The target was a cupin type-2 domain-containing protein from bacteria.

Target sequence: MQTGHLLTPLPPAGPDEALDTLLARGGVRIERIVSFGQASPEGFWYDQAEDEFVVLLSGAATLRFDDGREVQLTPGVWVDIPAHCRHRVEATAAGEPTVWLAVFWPAEAGEAEADQTDRTT

Starting nanobody, numbered sequentially along the chain: DVQLVESGGGLVQAGGSLRLSCAASGFTSRFFYEYWGRQAPGKGREWVSDILLEKGSIYYASSVKGRFTISRDNAKNTLYLQMNNLKPEDTALYYCVKIFRLGYRGSLIVWGQGTQVTVSS

Predicted complex (target, then binder):
Amino acid sequence: MQTGHLLTPLPPAGPDEALDTLLARGGVRIERIVSFGQASPEGFWYDQAEDEFVVLLSGAATLRFDDGREVQLTPGVWVDIPAHCRHRVEATAAGEPTVWLAVFWPAEAGEAEADQTDRTT
Amino acid sequence: DVQLVESGGGLVQAGGSLRLSCAASGFTSRFFYEYWGRQAPGKGREWVSDILLEKGSIYYASSVKGRFTISRDNAKNTLYLQMNNLKPEDTALYYCVKIFRLGYRGSLIVWGQGTQVTVSS
Repeated sequence: MQTGHLLTPLPPAGPDEALDTLLARGGVRIERIVSFGQASPEGFWYDQAEDEFVVLLSGAATLRFDDGREVQLTPGVWVDIPAHCRHRVEATAAGEPTVWLAVFWPAEAGEAEADQTDRTT
Repeated sequence: DVQLVESGGGLVQAGGSLRLSCAASGFTSRFFYEYWGRQAPGKGREWVSDILLEKGSIYYASSVKGRFTISRDNAKNTLYLQMNNLKPEDTALYYCVKIFRLGYRGSLIVWGQGTQVTVSS
């Protein structure tokens, strides 16, 4: 059994976001992410093979999706990001750390197996 | 470009052993989470065993605990699964998954094509 605190201590600010894998088991990952004003580079989009649940714990952020929608995150706001749902970090707060908790797991293949079998043969 | 190549599958009689390998081609030293899954005919994917490289944590599904051993050759970036005392219910396509860090919060998940293990009674 392990315990910890997501908001203290935080790592010092640096040029990159700080990532800390808290738990990885059974294909599931739980990460703390700390942003210090970083945003996705121009033209960059996440297109990940895992499902994601992410919640903001402190600070502020904006996520943008490829359909044009934006989600403003303040503490307590969460987002469910299915696999291959293209998104980017448009902004994170410049004057304070932004702390996120992200949970990733493999996309479920149950009902999609029948369709995939037809397309792969 | 990173690709995973599994090997070591085949046909084996019940009670036998196999050792699976998963080698990465295309260099990266940023793998941090690796696991084996399997998929039996007509069934969903099942997680088998994983390793979190950052902490050295290893876990097994209850169905294989005590019979299978996950290990890694860090110099070769190769993941192994030693399978002992194989049973017909272990018959499946075995695949490896490796997750590595991009230079920012993103992770890239890479899936192998899988290696078939068939356990005859």

Every structure and binding outcome here was predicted by computer, and none was measured.

## Design 1: three sites in CDR3

The first design carried p.Arg105Gly/p.Gly106Gln/p.Ile109Val. The nanobody's Arg105 had lain against target Leu19, Ile33, Tyr46 and Trp100, forming a salt bridge with Glu17 and a hydrogen bond with Ser35. Gly106 had grazed target Tyr46, and Ile109 had rested on target Glu50.

The modelled interface improved, and this became the working design. Gly105 only brushed target Glu17 and Leu19, but Gln106 settled against target Phe44 and Tyr46, while Val109 kept the Glu50 contact. The new packing on aromatic rings may have helped, or burying the arginine may have cost more than its contacts repaid. The three mutations could not be judged separately.

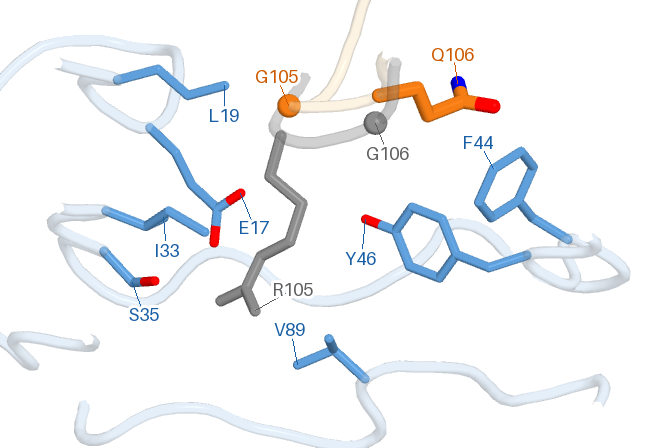
Mutations p.Arg105Gly/p.Gly106Gln near target Glu17, Leu19, Phe44 and Tyr46, with old side chains gray, new ones orange and target residues blue. These views use one predicted model apiece and draw its polar contacts as dashes; a bond that most other predictions lack is treated as absent in the text.

## Design 2: a leucine isomer in CDR2

In p.Leu53Ile, a leucine with no lasting target contact gave way to its isomer. The swap was predicted to be harmless but no help, and it was not kept. Ile53 also stayed clear of the target, which probably explains why its branching mattered so little.

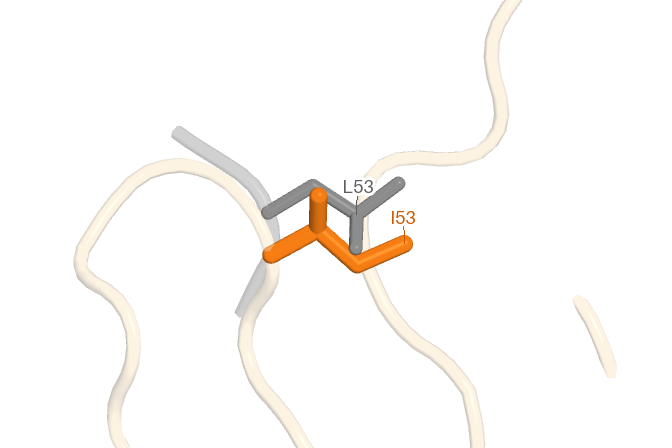
Mutation p.Leu53Ile, with no target residue near enough to show.

## Design 3: a methyl at position 105

Next, p.Gly105Ala added a methyl group where glycine had lightly touched target Glu17 and Leu19. It was predicted to impair binding severely, so glycine stayed. No reliable pose emerged for the complex. Size alone seems an unlikely cause, since arginine had fitted here at the start, but the revised loop may have needed a backbone shape that glycine adopts more easily.

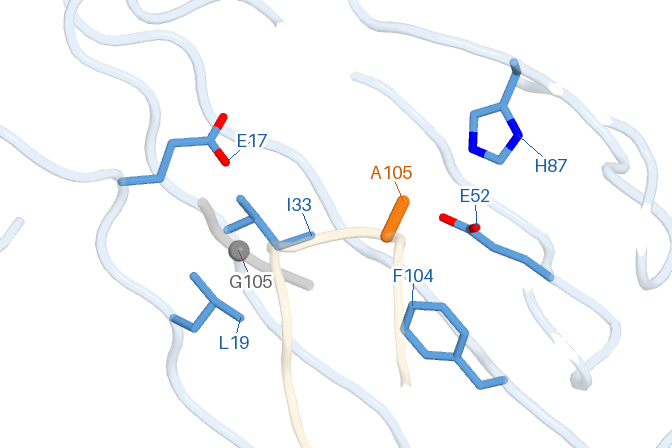
Mutation p.Gly105Ala laid onto the working design's pose, near target Glu17, Leu19 and Ile33.

## Design 4: smaller side chains in CDR1 and CDR3

Three large residues changed in p.Phe32Gln/p.Arg101Ser/p.Tyr104Gly. Phe32 had leaned on target Arg29, and Tyr104 had made a backbone hydrogen bond to target Tyr46. Arg101, though near the like-charged Arg29, had packed against target Leu19, hydrogen-bonded to Thr21 and formed a salt bridge with Glu31.

The predicted effect was strongly negative, and the design was dropped. The nanobody could not be placed with confidence. Losing the salt bridge was a plausible cause, although either of the other mutations could have contributed.

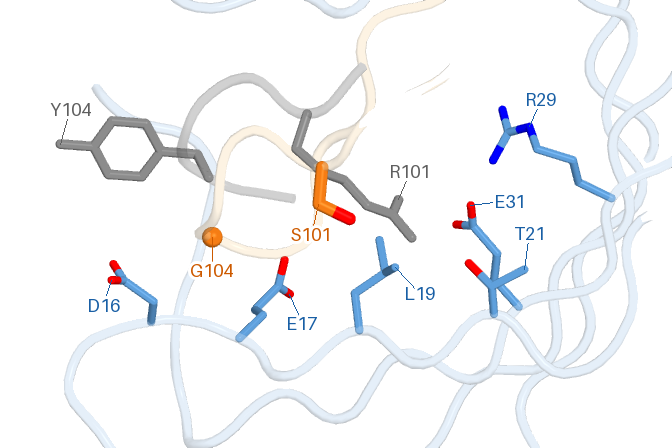
Mutations p.Arg101Ser/p.Tyr104Gly with target Leu19, Thr21, Arg29 and Glu31.

## Design 5: isoleucine at position 32

On its own, p.Phe32Ile removed the CDR1 ring that had rested on target Arg29. This was predicted to improve binding and entered the working design. Ile32 only skimmed target Thr21, Arg29 and Glu31, while the nanobody's Lys55 gained packing against target Leu22. A more compact hydrophobic side chain may have let the neighboring loops sit more comfortably.

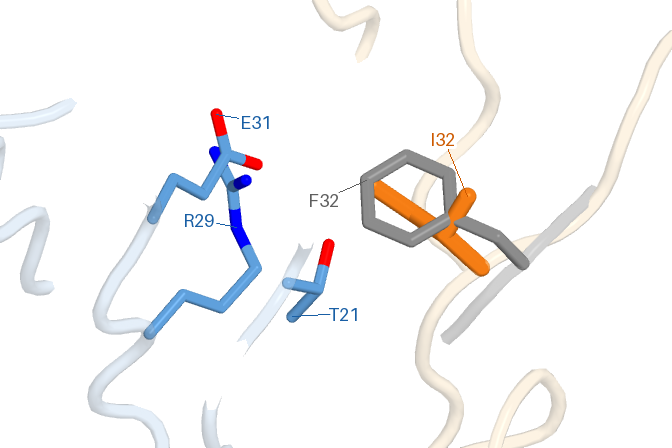
Mutation p.Phe32Ile beside target Thr21, Arg29 and Glu31.

## Design 6: a hydroxyl at position 99

The CDR3 mutation p.Ile99Thr altered another residue lying against target Arg29. The modelled interface deteriorated, and Ile99 was retained. Thr99 still packed against Arg29, so no lost partner explained the result. Perhaps the smaller, more polar threonine covered the arginine's hydrocarbon stem less well.

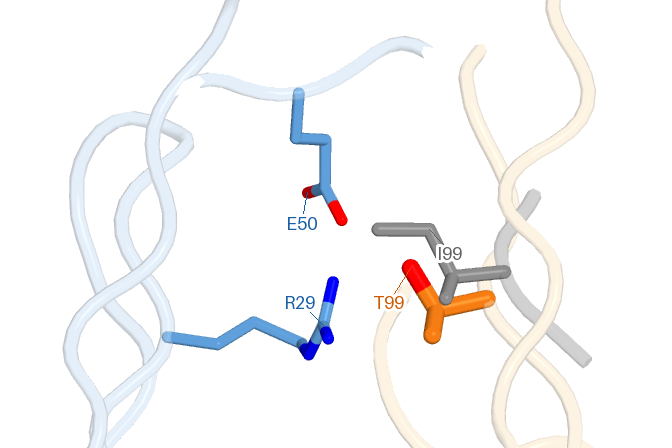
Mutation p.Ile99Thr with target Arg29 and Glu50.

## Design 7: one mutation in each CDR

This design combined p.Tyr35His/p.Glu54His/p.Gly103Glu. Tyr35 had covered target Gly27, Glu54 had sat near the like-charged target Asp20, and Gly103 had lacked a steady partner.

The set was predicted to be very harmful and was discarded. His54 packed against target Thr21 and hydrogen-bonded to its backbone, but neither His35 nor Glu103 held a contact. The pose shifted, and the nanobody's Tyr33 came away from target Arg29. The losses in CDR1 may have outweighed any benefit from removing the charge repulsion.

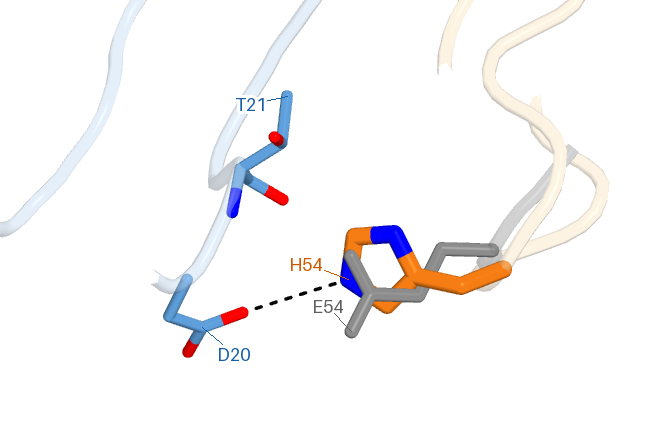
Mutation p.Glu54His next to target Asp20 and Thr21.

## Design 8: tryptophan at position 109

With p.Val109Trp, a large ring system replaced the valine resting on target Glu50. Binding was predicted to be greatly impaired, and valine stayed. Trp109 hydrogen-bonded to target Glu50 and packed against both it and Pro106, yet the nanobody's Tyr33 again lost its packing on target Arg29. The extra bulk probably made local contacts at the expense of the fit elsewhere.

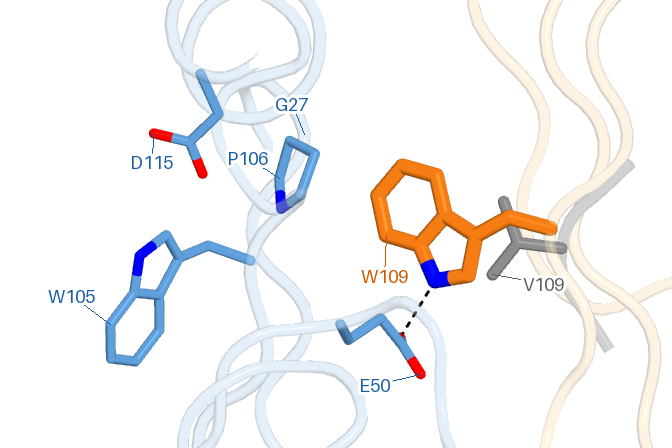
Mutation p.Val109Trp among target Gly27, Glu50, Trp105 and Pro106.

## Design 9: tyrosine at position 106

The mutation p.Gln106Tyr put an aromatic ring where glutamine had met target Phe44 and Tyr46. Its predicted effect was neutral, so the working design kept Gln106. Tyr106 held both contacts, reached target Asp47 and Gln48, and hydrogen-bonded to the Asp47 backbone. The nanobody's Lys55 also gained a hydrogen bond to the backbone of target Thr21. These additions may only have repaid the cost of stripping water from polar groups.

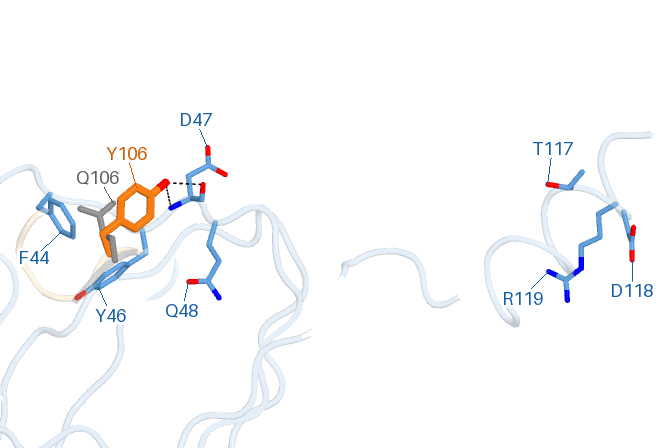
Mutation p.Gln106Tyr with target Phe44, Tyr46, Asp47 and Gln48.

## Design 10: three sites across CDR1 and CDR2

Then came p.Tyr35Val/p.Asp50Ser/p.Lys55Phe. Tyr35 had contacted target Gly27, and Lys55 target Leu22. Asp50 had lain against target Arg25 and hydrogen-bonded to the Gly26 backbone.

Together they were predicted to be highly harmful, and none was kept. Without a trustworthy pose, the new contacts could not be read. All three old residues had held one short stretch of the target, so changing them at once may have loosened that grip.

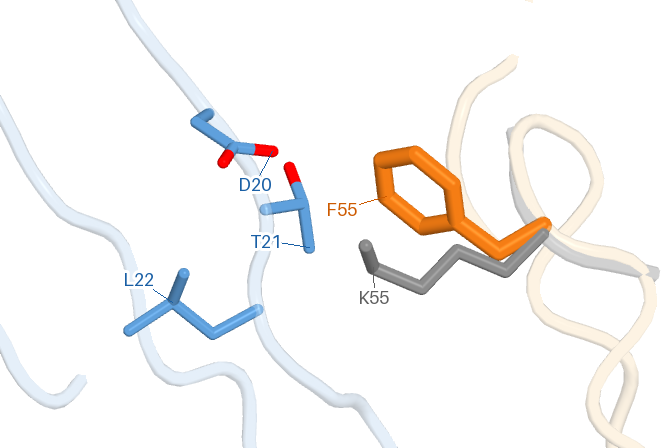
Mutation p.Lys55Phe laid onto the working design's pose, beside target Asp20, Thr21 and Leu22.

## Design 11: aspartate at position 33

In CDR1, p.Tyr33Asp replaced a tyrosine that had spanned target Ala24, Arg25, Gly27 and Arg29 and hydrogen-bonded to the backbones of Gly26 and Gly27. The predicted effect was sharply negative, and Tyr33 remained. The variant had no dependable binding pose. Despite the nearby arginines, aspartate was probably too short and too polar to replace the ring's packing or reach the same backbone groups.

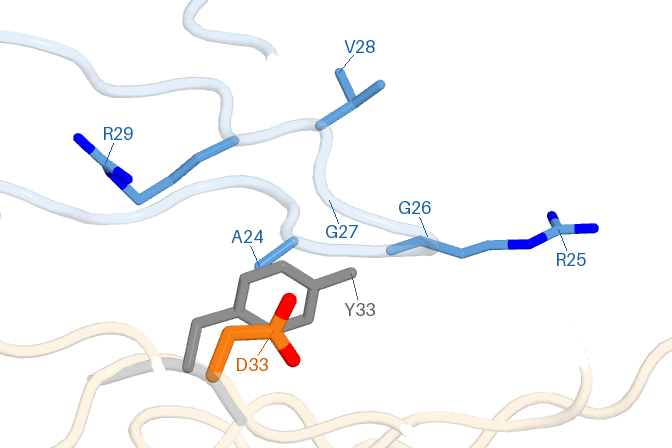
Mutation p.Tyr33Asp at the target segment from Ala24 to Arg29.

## Design 12: a methyl at position 103

The mutation p.Gly103Ala changed a CDR3 glycine that had no persistent contact with the target. It was predicted to be helpful and joined the working design. Ala103 made no steady contact either, but the nanobody's Ser107 gained a hydrogen bond to target Arg29. Alanine allows fewer backbone shapes than glycine, so it may have steadied the loop in a useful conformation.

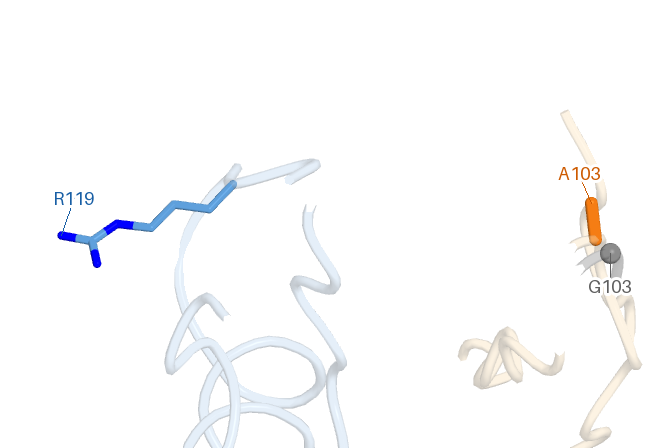
Mutation p.Gly103Ala with target Arg119.

## Design 13: three sites across CDR2 and CDR3

The next combination was p.Glu54Asp/p.Ile99Thr/p.Ser107Pro. Glu54, still near target Asp20, had hydrogen-bonded to the backbone of target Thr21. Ile99 had packed against target Arg29, and Ser107 had hydrogen-bonded to it.

The modelled interface deteriorated, leaving the working design unchanged. In a shifted pose, Asp54 lost contact, Thr99 stayed on Arg29, and Pro107 merely grazed target Arg29, Gln48, Glu50 and Phe104. Thr99 had been unfavorable alone, so it was unclear how much the lost hydrogen bonds mattered.

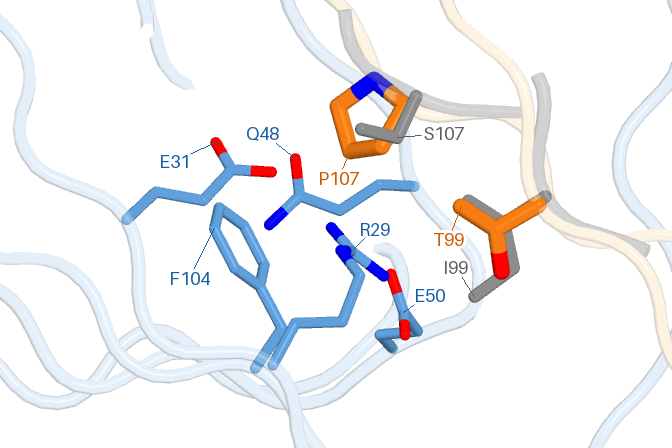
Mutations p.Ile99Thr/p.Ser107Pro near target Arg29, Gln48, Glu50 and Phe104.

## Design 14: aspartate at position 35

With p.Tyr35Asp, a short acid replaced the ring lying over target Gly27. This was predicted to impair binding and was set aside. Asp35 found no stable partner, and the nanobody's Tyr33 lost both its hydrogen bond to the backbone of target Gly26 and its packing on Arg29. This suggested that Tyr35 also helped to position Tyr33.

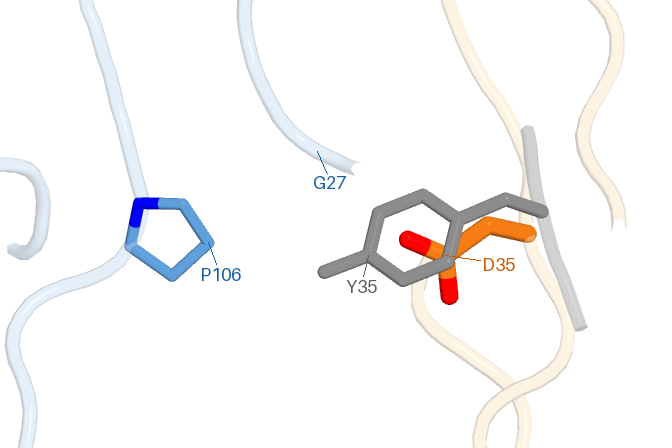
Mutation p.Tyr35Asp with target Gly27 and Pro106.

## Design 15: an amide at position 107

The mutation p.Ser107Asn exchanged the serine that had hydrogen-bonded to target Arg29. The modelled interface neither improved nor deteriorated, and serine was kept. Asn107 made only glancing contact with target Arg29, Glu31, Glu50 and Phe104. The serine's hydrogen bond thus seemed dispensable, and may not have been the main source of the gain with Ala103.

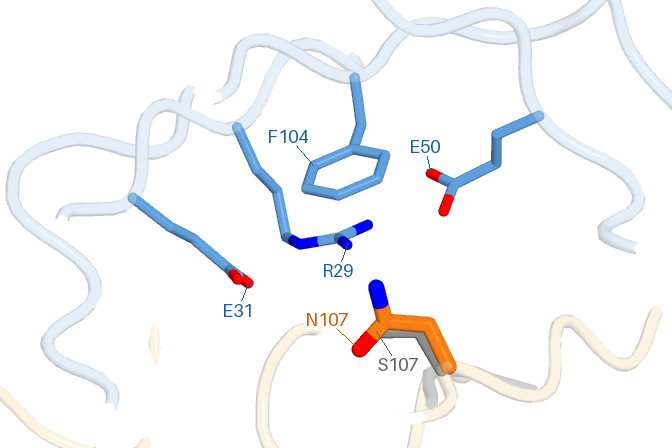
Mutation p.Ser107Asn among target Arg29, Glu31, Glu50 and Phe104.

## Design 16: methionine at position 59

In CDR2, p.Tyr59Met replaced a ring that had pressed against target Arg25. The change was predicted to be harmful and was not adopted. Met59 scarcely reached Arg25. A flat aromatic face often pairs well with arginine, and the flexible methionine was probably a poor substitute.

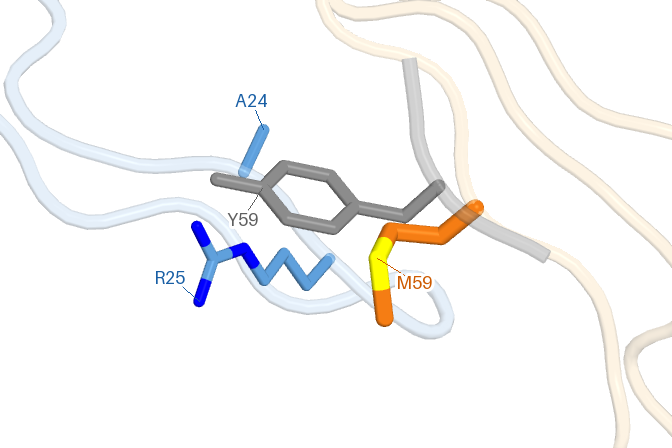
Mutation p.Tyr59Met beside target Ala24 and Arg25.

## Design 17: two reversions and a glutamate

The set p.Ile32Phe/p.Ser57Glu/p.Val109Ile restored two starting residues and added an acid to CDR2. In the working design, neither Ile32 nor Ser57 had held a steady contact, while Val109 had rested on target Glu50.

The predicted effect was negative, and the set was dropped. Phe32 returned to target Arg29, Glu57 hydrogen-bonded to target Gln2, and Ile109 met target Ala49 and Glu50. Elsewhere in the nanobody, Tyr33 gained a hydrogen bond to the backbone of target Arg25, and Arg101 gained one to target Thr21. Glu54 was no longer close to target Asp20, and Ser107 lost its bond to Arg29. These mostly favorable-looking changes did not explain the outcome, although it agreed with the earlier preference for Ile32.

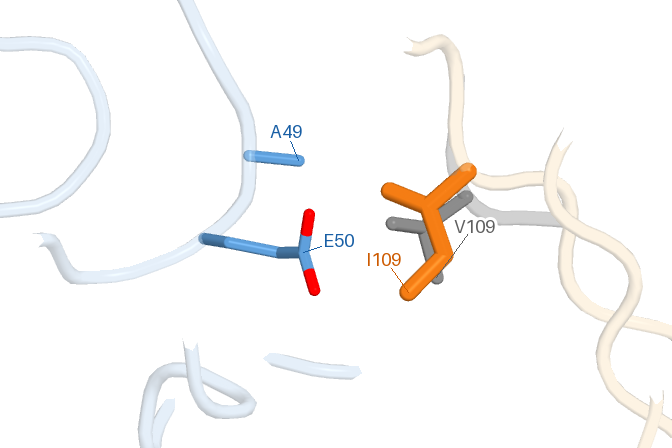
Mutation p.Val109Ile with target Ala49 and Glu50.

## The overall result

Design 12 was the best, carrying p.Phe32Ile/p.Gly103Ala/p.Arg105Gly/p.Gly106Gln/p.Ile109Val. It was predicted to bind far better than the starting nanobody, with moderate confidence in the modelled interface.

Final sequence: DVQLVESGGGLVQAGGSLRLSCAASGFTSRFIYEYWGRQAPGKGREWVSDILLEKGSIYYASSVKGRFTISRDNAKNTLYLQMNNLKPEDTALYYCVKIFRLAYGQSLVVWGQGTQVTVSS

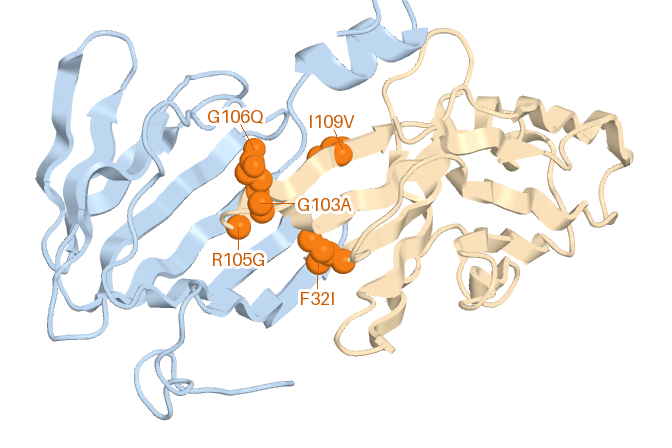
The final complex, with the target pale blue, the nanobody pale orange and side chains that differ from the start as orange spheres.

## What this target wanted from a binder

The predictions favored aromatic side chains along the target's Ala24 to Arg29 segment. The nanobody's Tyr33 supplied packing and hydrogen bonds to the target backbone, Tyr35 covered target Gly27, and Tyr59 lay against target Arg25. A single non-aromatic replacement at each was predicted to impair binding. The nanobody's Trp47, Asp50, Leu52, Glu54 and Lys55 extended this surface, though none was tested alone.

In CDR3, the models preferred hydrophobic Ile99 against target Arg29 and compact Val109 against target Glu50. They also placed the positive Arg101 with target Glu31, and Tyr104 and Gln106 on the target's Phe44 and Tyr46 patch, where Tyr106 served about equally well. Ile32, Ala103 and Gly105 were favored despite little direct contact, probably for their effect on loop shape and fit.

The predictions argued against acids at nanobody positions 33 and 35, threonine at 99, alanine at 105 and tryptophan at 109. They did not reliably reward extra contacts, least of all when Tyr33 lost its place against target Arg29.